# Reshaping a nanobody against a DksA C4-type domain protein

The target is a DksA C4-type domain-containing protein from Kribbella: MTHQISAADNRRLEPAQLTVLRASLYEQLLFRRQQLRDIARSADDVSGTAGARDTAAHSEIRDKLAVAARTALADTEAALARMDAGRYGGCGRCGRTISLQCLSVHPQARYCTLCQHFLVTQQ

We start from this 118-residue nanobody: QVKLEESGGGLVQAGGSLRLSCAASGRTFILQAMGWFRQTPGKERELVAAIDLSDGSTHYADSVKGRFTISRDNAKSTVYLQMNSLKPEDTAVYYCAAAGYNPSDKYWGPGTQVTVSS

Modelled complex:
Amino acid sequence: MTHQISAADNRRLEPAQLTVLRASLYEQLLFRRQQLRDIARSADDVSGTAGARDTAAHSEIRDKLAVAARTALADTEAALARMDAGRYGGCGRCGRTISLQCLSVHPQARYCTLCQHFLVTQQ
Amino acid sequence: QVKLEESGGGLVQAGGSLRLSCAASGRTFILQAMGWFRQTPGKERELVAAIDLSDGSTHYADSVKGRFTISRDNAKSTVYLQMNSLKPEDTAVYYCAAAGYNPSDKYWGPGTQVTVSS
């Protein structure tokens, strides 16, 4: 065994808490998938329109929204995967428990407050 | 919105101790974490110690574990770094840092010099 996951197993989320958090993640998943479909349809509509003057500005905004939505979708999918693997609620950097308060606001969180703010984004 | 001010730096002999303080003022209720970074000339700024303001959990760089202790004043938005058993390689400018909810809510103090002589 090259790695023990016992720090991840120390998360003491009750089954009811996990159920609520999973539902929240799934709702976010569906929302992000729909958001990306809507962004794609908006791009097709603008392509078919003759008025080009506002097209560049609208395209830039749509691209930024699409990037943000894809990132949020990926984070949500990764959180659901961690939950399925029994590793949800542990910090991916230091292994400490992510608080229920943090998870209630950011159920997709991969890192505890300290790692998110001071260690993961150090570069 | 948030202002940080360090104090307590100075010159000390190896084996000695110093206590750094960082007072936060302004909209401090938005802060989730505070910590200390240090930087020597020619090197990147490195995290020394950090504390989660909601649950009090801490993190330390390996090079300072067992020698440095971060703590906070519950009544004030002030954090402390107790530095014991100081070594010449601890010589650096020490910066207080604070973080809020958003990635853009990072705040830095002006820094305080710590010099440890042999």

Every structure and outcome here is computed by comparing predicted interfaces, and none is measured. Numbering is sequential along each chain, with no antibody scheme, and changes are always to the binder.

The starting design sits against a helical stretch of the target. Binder A33, F37, L47, A50 and A99 surround target F118, while binder Q32, G100 and K106 hydrogen-bond to target H117. CDR2 reaches target R96, T113, L114 and L119.

## 1. G35->D and K106->P

G35 in CDR1 grazes target F118, and K106 in CDR3 packs against target H117 and hydrogen-bonds to its backbone. With both changes, we see looser predicted binding and no reliable pose. A charge beside an aromatic ring could be responsible, as could proline's inability to donate a hydrogen bond.

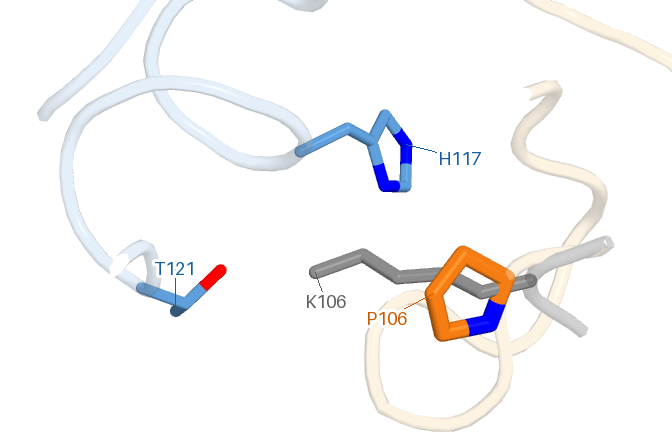
K106->P near target H117 and T121, overlaid on the earlier pose, with the old side chain gray, the new one orange and target residues blue. Here and below, any dashes link polar atoms that lie close in one sampled model; the discussion ignores those that don't recur across predictions.

## 2. A97->L

Consider A97->L, at a CDR3 alanine that only brushes target F118. It helps predicted binding and becomes the current lead. Leucine packs against the ring, probably filling space that alanine leaves empty. The pose shifts too: binder A33 gains target T113 and L114, while binder Q32 trades its hydrogen bond to target H117 for packing on T113.

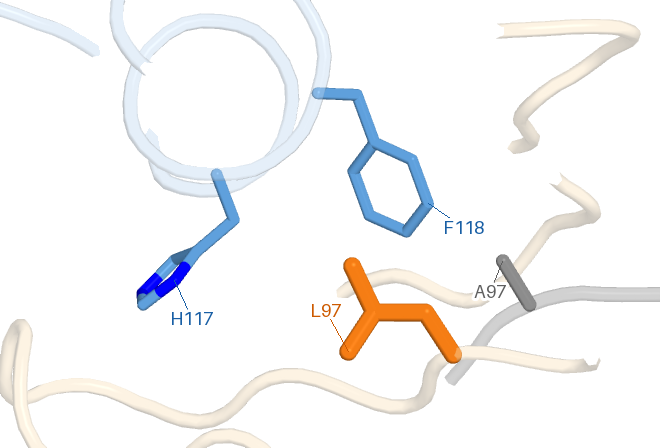
A97->L with target H117 and F118.

## 3. A50->P and D55->E

In CDR2, A50 rests on target L114 and F118, and D55 forms a salt bridge with target R96. This variant is predicted to bind worse, and its placement is uncertain. Glutamate keeps the charge, so I suspect proline distorts the strand, but neither change is tested alone.

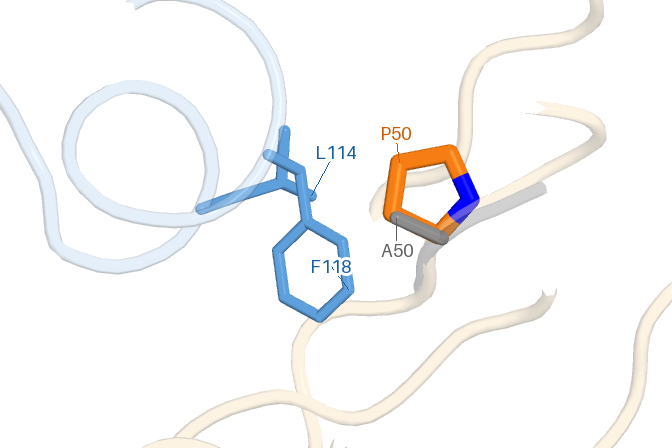
A50->P with target L114 and F118.

## 4. S54->D and S57->Y

Also in CDR2, S54 has no stable target contact, and S57 lightly touches target R96 and L114. Introducing both changes gives tighter predicted binding, so both carry forward. Y57 lies against target R96, while D54 still has no steady partner. Ring packing or extra negative charge near the arginine could each contribute.

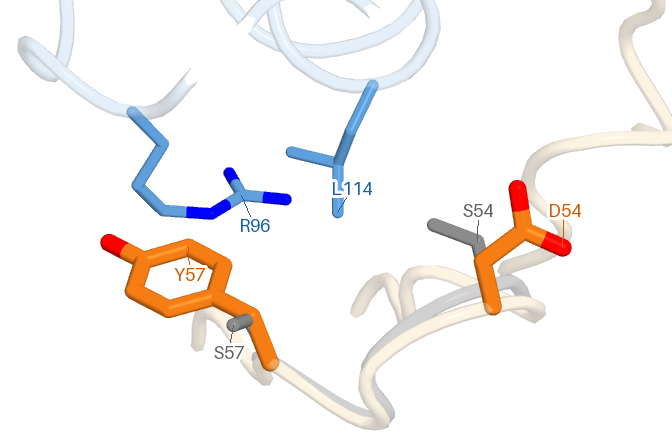
S54->D and S57->Y with target R96 and L114.

## 5. Y101->M

Next is Y101->M, where the CDR3 tyrosine packs against target Q101 and C102. Predicted binding hardly changes, and the current lead stands. Methionine keeps those contacts and adds target V105, suggesting that this patch does not require a ring.

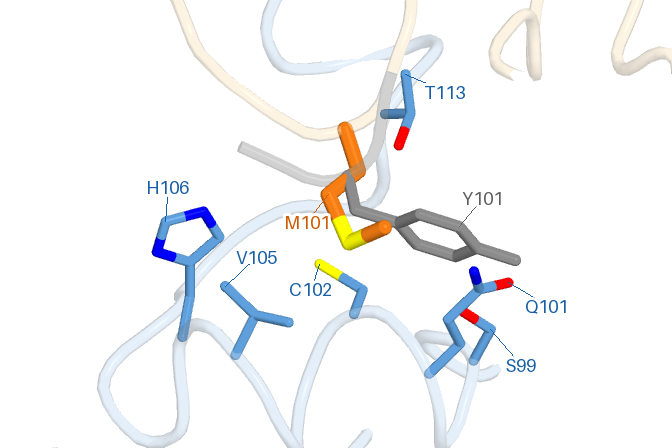
Y101->M with target Q101, C102 and V105.

## 6. Q32->G

Q32 in CDR1 now leans on target T113. The glycine variant is predicted to bind better and becomes the current lead. G32 scarcely reaches the threonine, but binder D54 now hydrogen-bonds to target S99, and the backbone of binder G100 to target H117. Removing the side chain may let neighboring loops settle closer.

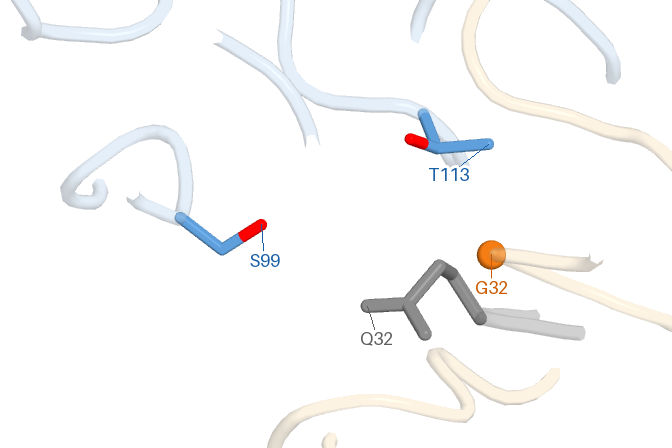
Q32->G with target S99 and T113.

## 7. Y57->S

Y57 lies along target R96. If we restore serine, modelled binding holds steady, and we keep the current lead. S57 packs against and hydrogen-bonds to the arginine, while binder D52 loses its salt bridge there. The tyrosine ring therefore looks dispensable, at least in this background.

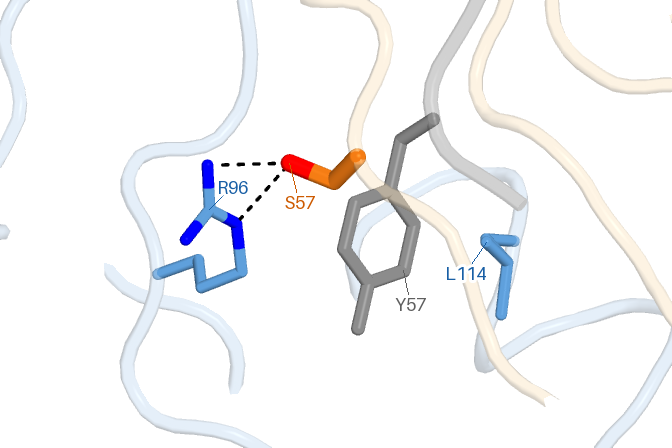
Y57->S with target R96 and L114.

## 8. G35->P and A99->L

Take these together, with G35 skimming target F118 and A99 in CDR3 resting on target H117. The pair hurts predicted binding. Both new side chains reach target F118, but binder A33, L47 and A50 lose it. The added bulk seems to displace the ring from its existing partners.

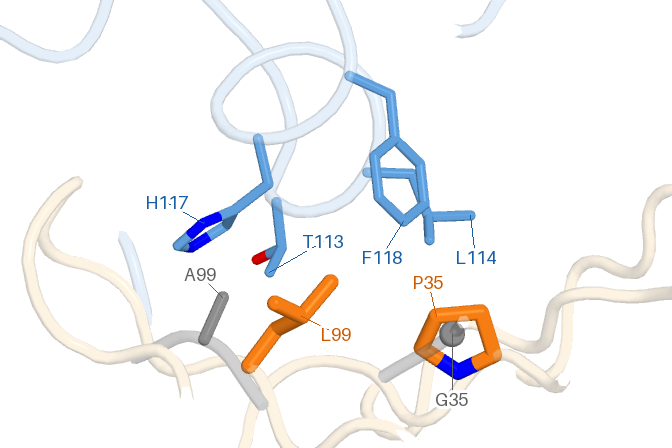
G35->P and A99->L with target T113, L114, H117 and F118.

## 9. G32->V

G32 makes only glancing contact with target T113. The valine variant is predicted to bind worse. V32 packs on the threonine, but binder A33 loses that contact and binder D54 leaves target S99. Like glutamine, valine may hold the surrounding loops away.

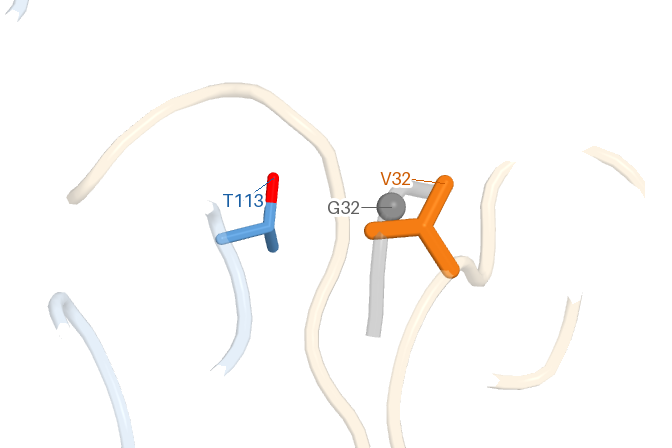
G32->V with target T113.

## 10. Y57->E

We return to Y57, on target R96. With glutamate, predicted binding stays level, and the current lead remains. E57 packs against the arginine without forming a salt bridge, which may be why the opposite charge brings no gain.

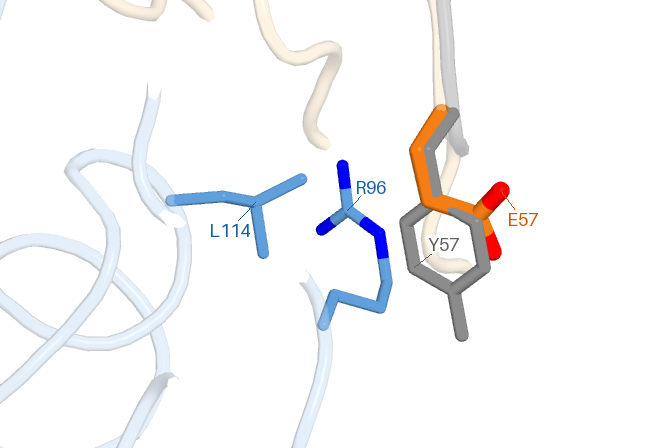
Y57->E with target R96 and L114.

## 11. D54->Y

Now D54->Y, where the aspartate touches and hydrogen-bonds to target S99. It weakens predicted binding. Y54 spreads over target S99, Q101 and C102 without that bond, and binder Y101 slips off target Q101 and V105. The two tyrosines appear to compete for one patch.

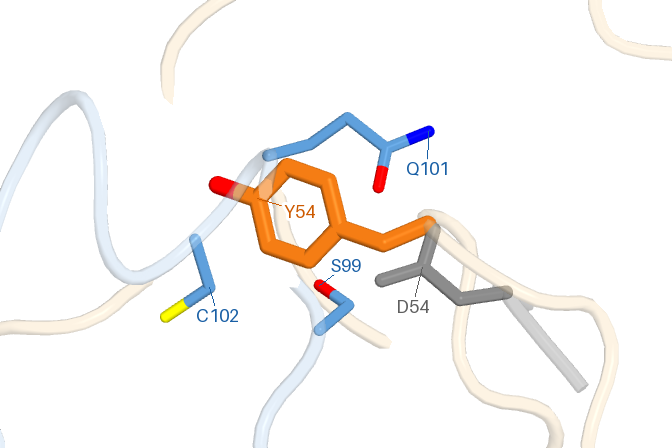
D54->Y with target S99, Q101 and C102.

## 12. Y101->L

In the current lead, Y101 covers target Q101, C102 and V105. The leucine variant is expected to bind about the same and is not kept. It covers the same residues, again suggesting that hydrophobic packing suffices. Binder D54 loses target S99, so that hydrogen bond seems not to be essential.

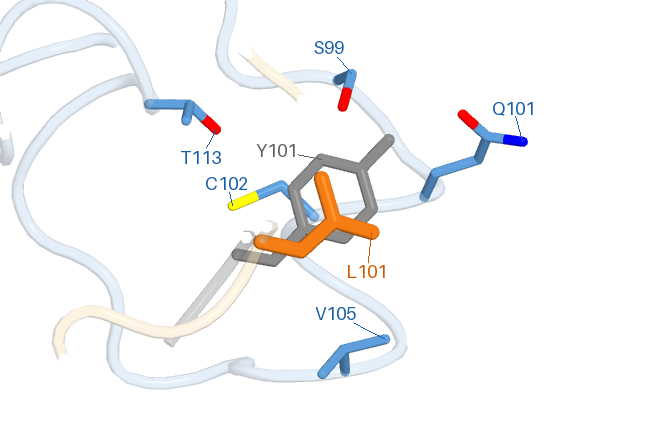
Y101->L with target Q101, C102 and V105.

## 13. A33->Y and D54->Q

A33 in CDR1 nestles against target T113, L114 and F118, while D54 holds target S99. With both changes, predicted binding is far looser and no dependable pose emerges. Tyrosine probably cannot fit alanine's enclosed space, though the lost charge at binder position 54 may also matter.

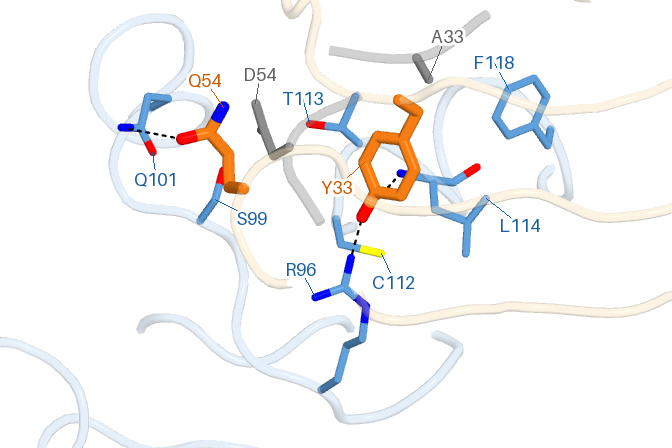
A33->Y and D54->Q with target S99, T113, L114 and F118.

## 14. D105->M

Consider D105->M, at a CDR3 residue that just brushes target H117. It makes little difference to predicted binding, and the current lead stays. Methionine is equally peripheral, so its hydrophobic side chain presumably finds little to bury against.

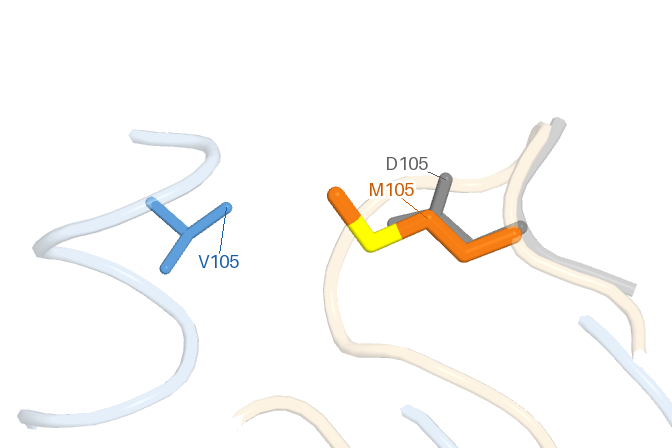
D105->M with target V105.

## 15. D55->P

D55 is salt-bridged to target R96. The proline variant is predicted to bind worse. P55 makes no lasting contact, binder D52 also loses its salt bridge to that arginine, and binder D54 lets go of target S99. Losing the charge and constraining the backbone probably unsettles this part of CDR2.

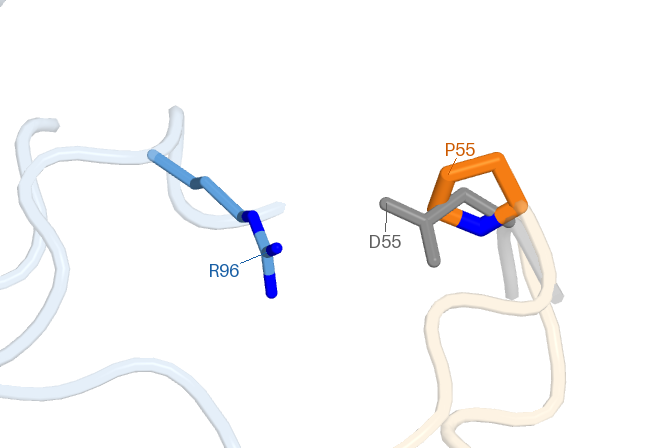
D55->P with target R96.

## 16. Y57->S and Y101->I

Y57 rests on target R96, and Y101 on target Q101, C102 and V105. Changing both gives looser predicted binding. The new residues keep those partners, but binder D54 loses target S99 and binder N102 loses its backbone bond to target H117. Since Y57->S alone is neutral, the cost likely comes from isoleucine's branching near the backbone, or from the combination.

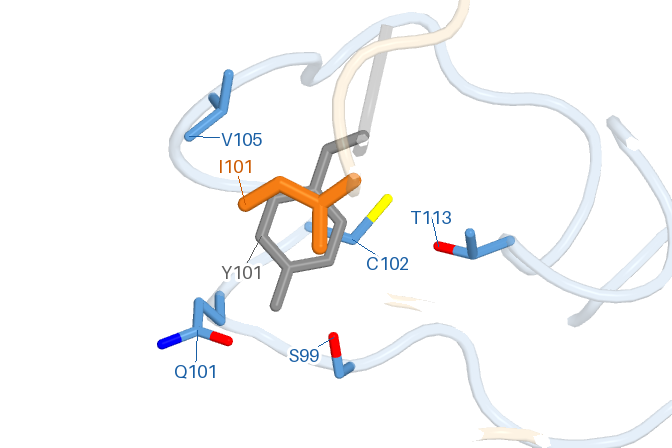
Y101->I with target Q101, C102 and V105.

## 17. N102->F and D105->S

Take this CDR3 pair: N102 hydrogen-bonds to target H106 and, through its backbone, to target H117, which D105 only grazes. Predicted binding is essentially unchanged, so neither change is kept. F102 retains the backbone bond and packs on target V105 and H106, perhaps offsetting the lost side-chain bond. S105 remains marginal.

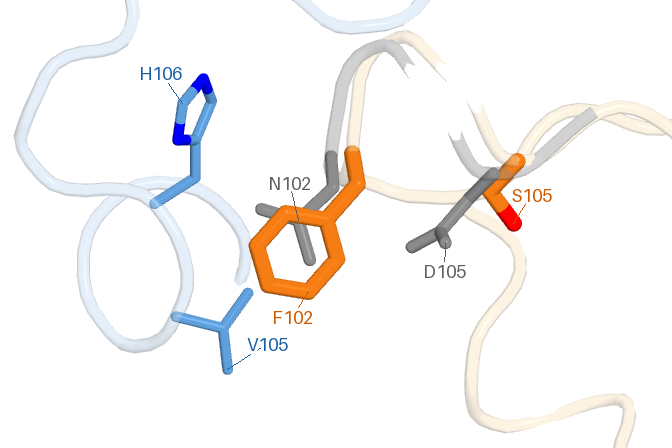
N102->F and D105->S with target V105 and H106.

## What this target wants

The best design is candidate 6, carrying Q32->G, S54->D, S57->Y and A97->L: QVKLEESGGGLVQAGGSLRLSCAASGRTFILGAMGWFRQTPGKERELVAAIDLDDGYTHYADSVKGRFTISRDNAKSTVYLQMNSLKPEDTAVYYCLAAGYNPSDKYWGPGTQVTVSS

It is predicted to bind far better than the starting design, with moderate confidence in the modelled interface.

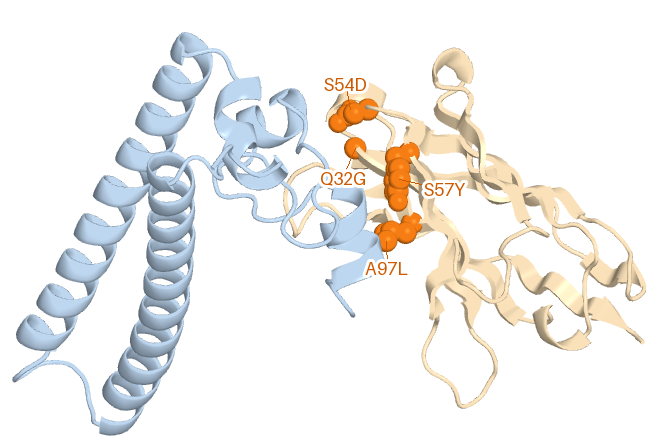
The final complex, with the target pale blue, the binder pale orange and side chains that differ from the start as orange spheres.

The predictions favor a close hydrophobic fit around target F118, built from binder F37, L47 and L97, with small alanines at 33 and 50 that also meet target L114. Beside target T113, glycine at binder position 32 does better than glutamine or valine. Target H117 takes backbone hydrogen bonds from binder G100 and N102, and packing from binder A99 and K106.

At target R96, the predictions favor acidic partners, supplied by binder D52 and D55, with D54 reaching nearby target S99. Binder position 57 accepts tyrosine, serine or glutamate, and 105 also looks permissive. Binder position 101 covers target Q101, C102 and V105 about equally well with tyrosine, methionine or leucine.

The predictions argue against tyrosine at binder position 54 and proline at 55. They also discourage bulk or charge at binder positions 33, 35 and 99, proline at 35, 50 or 106, and isoleucine at 101, although those changes appear only in pairs. A new contact seems worth little if it displaces the ones already holding the interface together.